# Recognition of a universal stress protein by a minibinder

The target was a universal stress protein from Lentilactobacillus: MLDFNYSNILVGIDGSKTAAKAVRQAITIAEHNHAKLTIVAIINDREILGVSKAALIGFGNVNQSTIDEVKSRFQRLVHKYELMAKDRGLAVSAFVTSGDPKNKLAHELVDDEHVDAIVVGATGANFVDRMTMGSTAAFVIAQAPCDVFVVHRD

The starting binder had 65 residues: QYPSIEELISKIREAVKAKGSKELEEQFNELLKQYEDAHKFLKGKGIAFISYKMARELLEKVRSQ

The predicted pose of the binder on its target:
């Protein structure tokens, strides 16, 4: 399984335990293939809307410092994983971006980073307690024009 | 624009049916199992994998016969 000839591996994270496992698997695969690893956190529109909704129901105005705190959390998370990957000797690109996670992972980042394998967790941080695959992972499996590894095990 | 794995599976299904080759049917069934396992994920195996490369290669193989 780890004998694939990959050059560019992408892993998407969202702070869940499944994402942590996905990063560890992506590091192992990249190390074995001597591949570049791209680690991305995508701030989705639902999370931003949730902050705006809280302001509307009377907890005061949502200010820029609240939005900046969300971004800082994802930046710290991505940096943590970047350090883990660099410690293993990998060429790493790690960043936070905003947008639709489905389109970012399955299309935009695959094209922009010349990705030939994606690693995703089966469930995300906003997973409701059901035994179903997350909508982002399902979309990536169905739509991405590259190999896909789906990591599960809560 | 690259086709999706679903588009590749559809094209392979039609081409394999037309050829009637048992070998090609078995390779297609392996690909289908990967796709189904990746989607359902209810068995808890840790990692599921689907190979876009295998799908492309199978379609090319079917079309060259």
């Amino acid at each position: 399984m780890l004998d694939f000839n990959y050059s560019n591996i992408l892993v998407g994270i969202d702070g869940s335990k499944t994402a942590a496992k996905a990063v560890r698997q992506a590091i192992t695969i990249a190390e074995h293939n001597h591949a570049k690893l791209t680690i991305v956190a995508i701030i989705n529109d639902r999370e931003i809307l949730g902050v705006s909704k809280a302001a509307l129901i009377g907890f005061g105005n949502v200010n820029q410092s609240t939005i900046d705190e969300v971004k800082s959390r994802f930046q710290r998370l991505v940096h943590k994983y970047e350090l883990m990957a660099k410690d293993r000797g990998l060429a790493v690109s790690a960043f936070v971006t905003s947008g639709d996670p489905k389109n970012k992972l399955a299309h935009e980042l695959v094209d922009d980073e010349h990705v030939d394998a994606i690693v995703v967790g089966a469930t995300g941080a906003n997973f409701v307690d059901r035994m179903t695959m997350g909508s982002t992972a399902a979309f990536v499996i169905a739509q991405a024009p590259c190999d896909v590894f789906v990591v599960h095990r809560d | 624009q690259y086709p999706s794995i679903e588009e590749l599976i559809s094209k392979i299904r039609e081409a394999v049916k037309a050829k009637g080759s048992k070998e090609l049917e078995e390779q297609f069934n392996e690909l289908l199992k990967q796709y189904e396992d990746a989607h359902k994920f209810l068995k808890g195996k840790g990692i599921a994998f689907i190979s876009y490369k295998m799908a492309r290669e199978l379609l090319e193989k079917v079309r060259s016969q």

The site centred on a strand near the target's C terminus. Binder residues G46, A48 and I50 paired with it through backbone hydrogen bonds to H152, V150 and V148, while the binder's helices met the neighbouring stretch from I141 to D147. Every structure and binding outcome described here came from computation, not experiment.

Each trial was compared with the working design, the best obtained up to that point. Edited positions belong to the binder, and the residues they touched belong to the target.

## The paired strand and the turn after it

Trial 1 changed I to Y at position 50 and K to F at position 53. I50 had rested on V148, and the backbone of K53, in the third helix, had hydrogen-bonded to D147. With these edits, the binder was predicted to hold the target far less firmly. No reliable complex emerged, so contacts could not explain the loss.

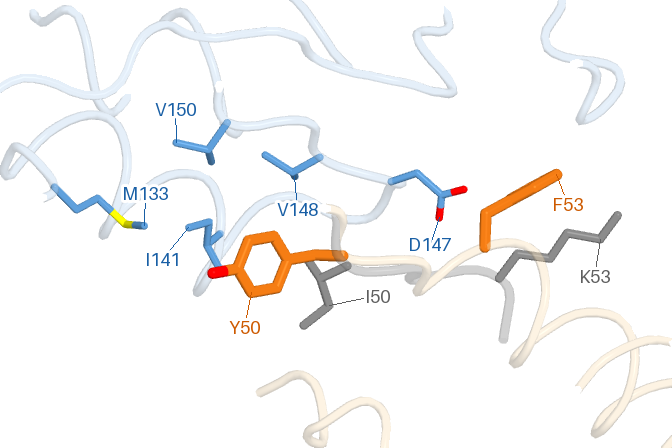
The edits I to Y at position 50 and K to F at position 53, with old side chains gray, new ones orange, and target residues including I141, D147 and V148 blue. These views use one predicted model apiece and draw its polar contacts as dashes; the text counts only contacts that most of the models share.

Trial 2 changed I to V at position 47, where the strand touched Q25 and F149, and again K to F at position 53. The modelled grip stayed about as it was, and neither edit was kept. V47 preserved both contacts, and F53 lay against D147. This tolerance suggested that Y50 had been the difficulty in the starting design.

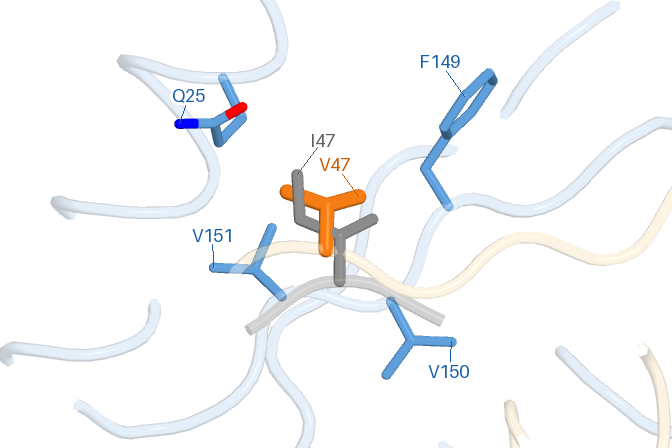
I to V at position 47, beside target Q25 and F149.

Trial 3 changed S to P at position 51 and Y to R at position 52. S51, in the turn, had grazed D147, while Y52 had covered P145 and C146. The pair was classed as affinity-enhancing in the prediction and entered the working design. R52 hydrogen-bonded to the backbone of I141, and the binder shifted, bringing its F41 onto M1 and drawing its first helix away from A142. Proline may have stiffened the turn, but the edits were not tested separately.

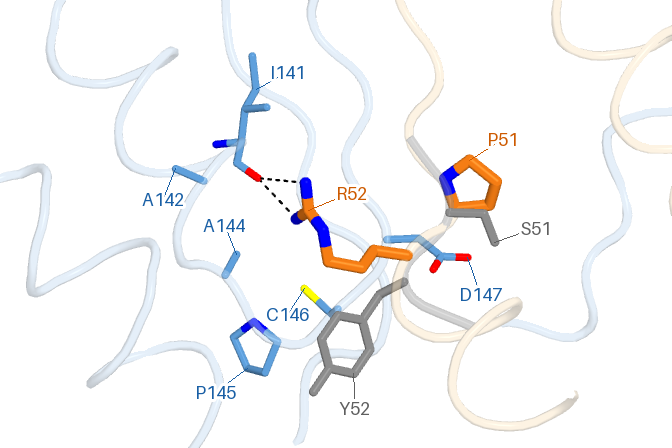
S to P at position 51 and Y to R at position 52, near target I141, P145 and D147.

Trial 4 changed F to Y at position 49 and I to V at position 50. F49 had touched F4 and F149, and I50 had touched V148. Under these edits, predicted affinity fell steeply. The binder could not be placed reliably. A hydroxyl among nonpolar rings, or a smaller side chain beside V148, might have been responsible.

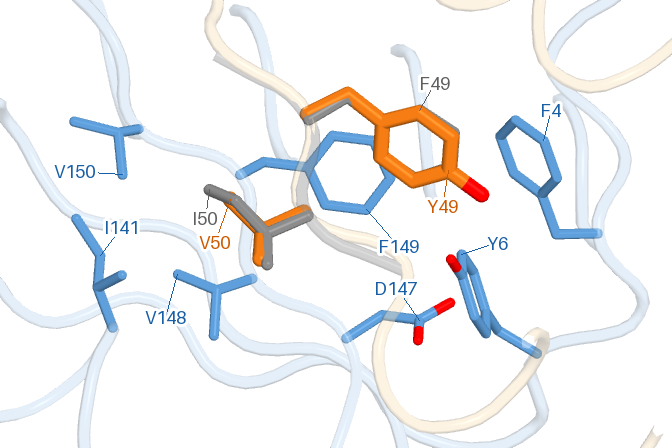
F to Y at position 49 and I to V at position 50, near target F4, V148 and F149.

Trial 5 changed L to F at position 42, P to R at position 51 and K to T at position 53. L42, in the second helix, had contacted L2 and F149, P51 had brushed D147, and K53 had met C146 and D147. With all three, the binder was expected to hold much less firmly. No dependable structure resulted, leaving crowding at 42 and a looser turn as conjectures.

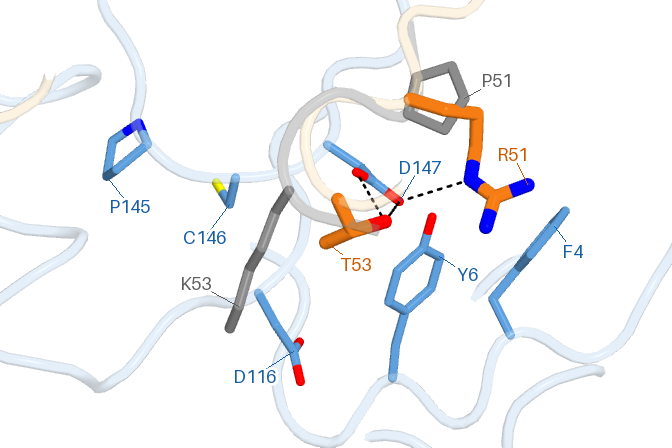
P to R at position 51 and K to T at position 53, near target C146 and D147.

Trial 6 returned to I to Y at position 50 and K to F at position 53, where the old residues lay against V148 and C146, respectively. The predicted grip tightened, and both edits were carried forward. Y50 spanned I141, V148 and V150 with its backbone pairing intact, and F53 covered P145 and C146. Both rings thus found largely nonpolar surface. Since the same pair had fared badly in trial 1, P51 and R52 had probably created a pose that could accommodate it.

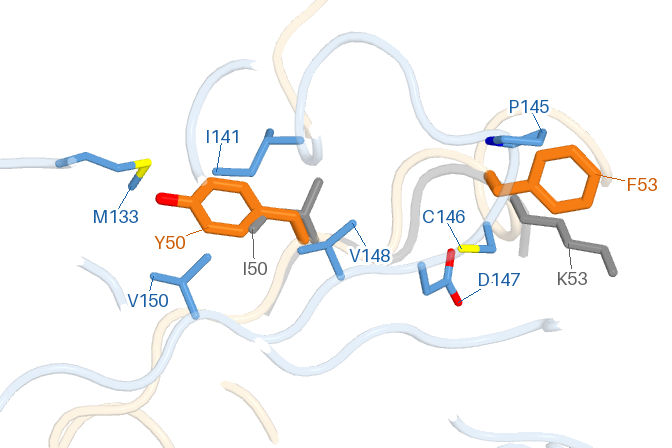
I to Y at position 50 and K to F at position 53, with target I141, P145, C146 and V148.

## The strand and its flanking helices

Trial 7 changed I to V at position 47 and M to R at position 54. I47 had touched Q25, F149 and V151, and M54 had touched F4, Y6 and D147. The computed classification was strongly affinity-reducing. Yet V47 kept its partners and R54 formed a salt bridge with D147. Contact with Y6 disappeared, but the contacts did not clearly account for so large a loss.

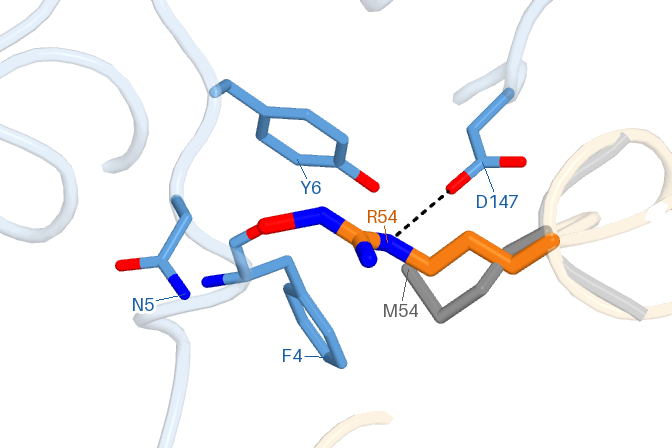
M to R at position 54, among target F4, Y6 and D147.

Trial 8 changed P to I at position 3, I to V at position 47 and R to Y at position 52. P3, in the opening loop, had no lasting target contact, I47 sat as before, and R52 by now only skimmed I141, A142 and D147. Under these edits, modelled affinity moved sharply downward. The resulting pose was too uncertain to implicate any one edit.

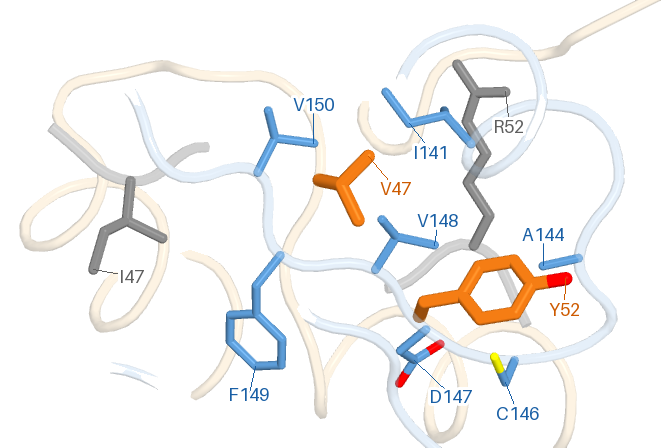
I to V at position 47 and R to Y at position 52, overlaid on the earlier design's pose near target I141, D147 and F149.

Trial 9 changed F to L at position 41, where the ring had lain on M1 and L2, together with I to V at position 47 and R to Y at position 52. With these edits, the binder was predicted to hold far less firmly. L41 retained only L2, although Y52 settled against I141 and A142. The smaller leucine may have covered the target's N terminus less well.

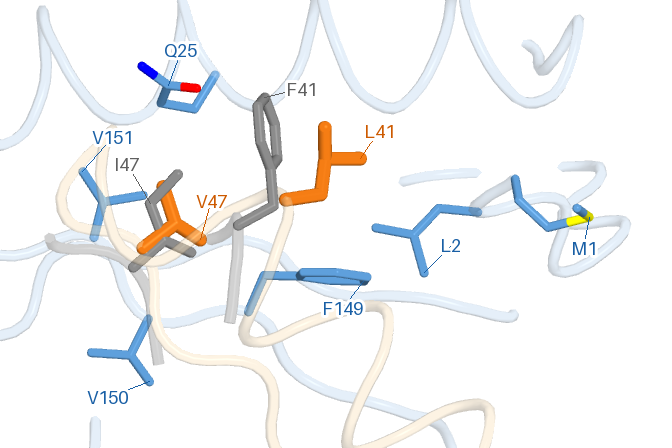
F to L at position 41 and I to V at position 47, with target M1, L2, Q25 and F149.

Trial 10 altered the binder by I to V at position 47 and P to S at position 51, where proline had only grazed D147. Its computed grip loosened greatly. Both positions kept their contacts and R52 even gained hydrogen bonds, so the interface offered no explanation. A loss of rigidity in the turn was one possibility.

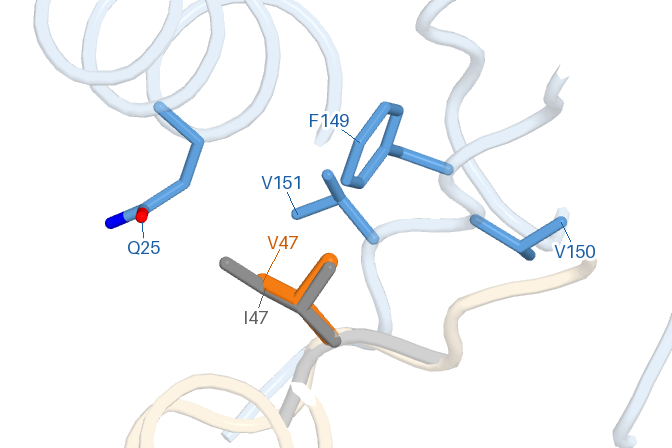
I to V at position 47, against target Q25, F149 and V151.

Trial 11 changed Q to K at position 34, Y to F at position 50 and F to M at position 53. Q34, in the second helix, had touched F4 and hydrogen-bonded to the backbone of D3, while the two rings occupied their patches from trial 6. The prediction classed the set as affinity-reducing. K34 and F50 kept the same partners, whereas M53 left P145 and lay against D116, C146 and D147. Those acidic neighbours may have suited a nonpolar side chain less well.

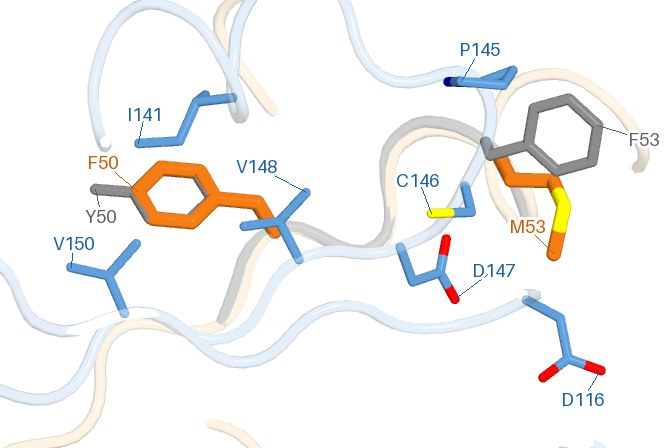
Y to F at position 50 and F to M at position 53, near target D116, I141 and P145.

## The two ends of the strand

Trial 12 changed Q to I at position 34, next to D3 and F4, and G to W at position 46, whose backbone had paired with H152. Under these edits, expected affinity dropped a long way. No trustworthy pose was found. Glycine may have allowed a loop shape that tryptophan could not adopt, though isoleucine also removed a hydrogen-bonding side chain.

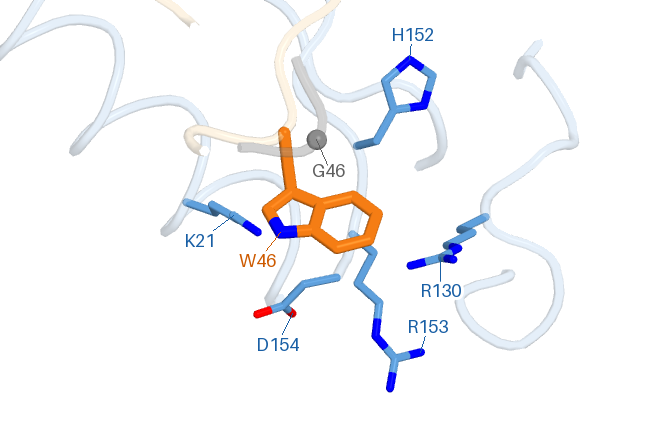
G to W at position 46, near target K21, R130 and H152.

Trial 13 changed Y to Q at position 50 and M to Y at position 54. Y50 had spanned I141, V148 and V150, and M54 had met F4, Y6 and D147. With this pair, the modelled binder held about as firmly, and the working design stayed unchanged. Q50 made only glancing contact, Y54 lay on F4, and R52 gained hydrogen bonds to I141 and D147. These may have offset the lost packing at 50.

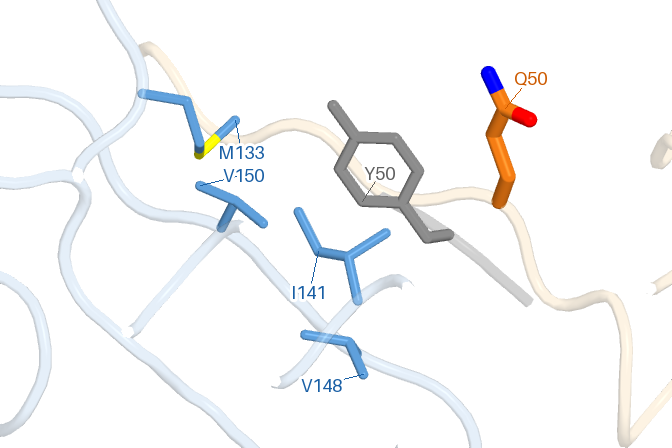
Y to Q at position 50, beside target I141, V148 and V150.

Trial 14 changed I to M at position 5, I to V at position 47 and M to R at position 54. I5, in the first helix, had no stable target contact, and the other two sat as they had before trial 7. The predicted grip tightened, and all three edits were kept. V47 retained its partners, R54 formed a salt bridge with D147, and binder F41 reached H32. Only M5 distinguished this variant from that of trial 7, yet it made no steady contact either. Its effect was presumably indirect, perhaps through the packing of the binder's helices.

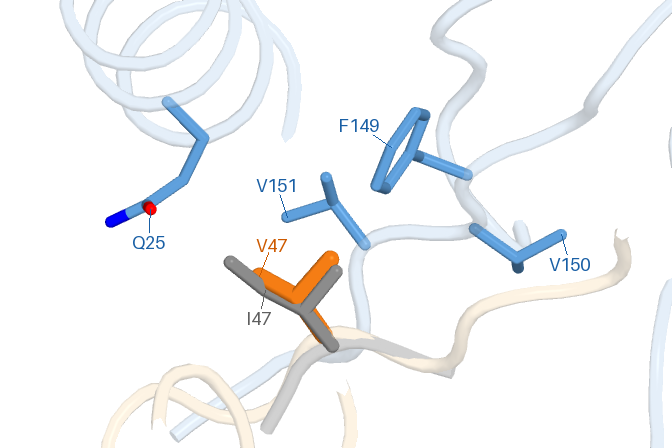
I to V at position 47, with target Q25, F149 and V151.

## The second helix and the adjoining strand

Trial 15 changed F to Q at position 41 and F to L at position 53. F41 had contacted M1, L2 and H32, and F53 had covered P145 and C146. The pair was computed to be strongly affinity-reducing. Q41 lost H32, and although L53 kept its partners, the R54 salt bridge disappeared. Either ring might have helped to seat the binder.

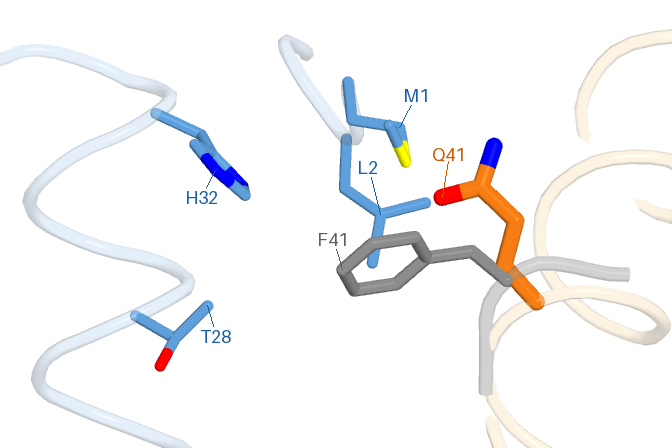
F to Q at position 41, among target M1, L2 and H32.

Trial 16 changed A to L at position 38, K to S at position 45 and Y to M at position 50. A38 had touched F4, the K45 backbone had bonded to K21, and Y50 had covered the patch around V148. Under these edits, predicted affinity moved far downward. The binder shifted: L38 met H32 and F149, S45 bonded to Q25, M50 scarcely reached the target, and F41 left M1 and L2. Added bulk at 38 may have displaced the helix.

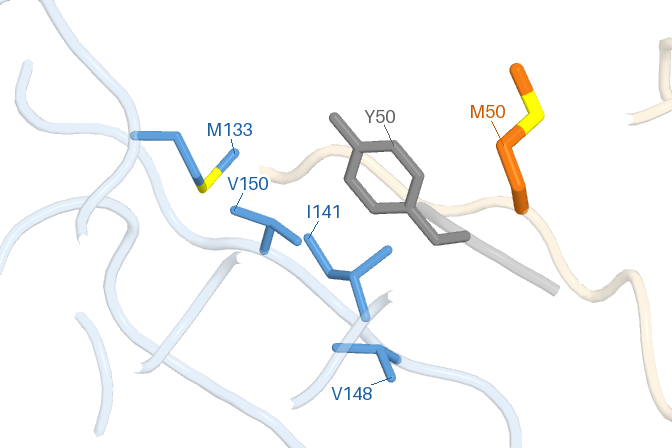
Y to M at position 50, near target I141, V148 and V150.

Trial 17 changed A to W at position 48 and F to Y at position 49. A48 had paired with V150, and F49 had touched F4, D147 and F149. With these edits, the binder was expected to hold much less firmly. W48 reached M131 and H152, and Y49 hydrogen-bonded to Y6, but F41 lost H32. The added contacts may have come at the cost of strain or of burying a polar group.

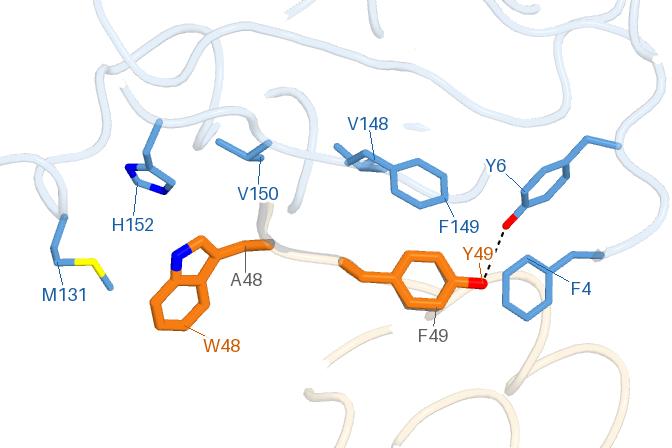
A to W at position 48 and F to Y at position 49, with target Y6, M131, F149 and H152.

## The interface as a whole

The best design overall came from trial 14 and was predicted to bind far better than the start. It carried M5, V47, Y50, P51, R52, F53 and R54.

Its sequence was: QYPSMEELISKIREAVKAKGSKELEEQFNELLKQYEDAHKFLKGKGVAFYPRFRARELLEKVRSQ

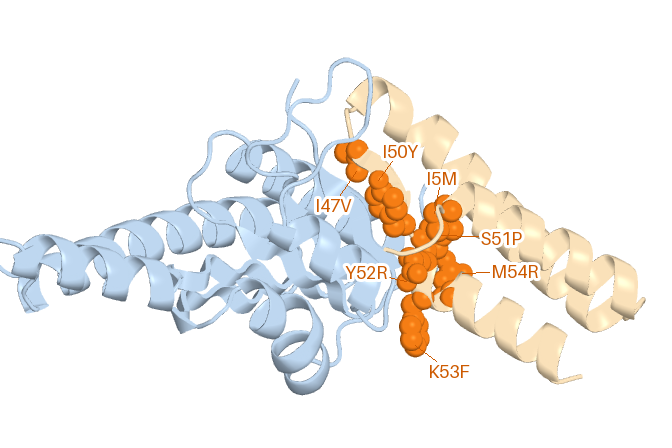
The final complex, with the target pale blue, the binder pale orange, and side chains that differ from the start as orange spheres.

The predictions favored a binder that paired its backbone at positions 46, 48 and 50 with the target's strand and covered the nonpolar surface on both sides. On one side, I or V at 47, F at 49 and L at 42 gathered around target F149, while F at 41 reached M1, L2 and H32. On the other, Y at 50 covered I141, V148 and V150, and F at 53 covered P145 and C146. That aromatic pair helped only once P51 and R52 were present, and Q at 50 was tolerated alongside Y at 54. R at 54 supplied a charge partner for target D147, but was favored only in the variant that also had M at 5.

The predictions disfavored variants with larger side chains at 38, 42, 46 or 48, tyrosine at 49, or the loss of F41, P51 or F53. Each of these changes came with other edits, so the individual cautions remain inferences. Added contacts alone did not ensure better predicted binding, and the same edits could help or harm according to the rest of the binder.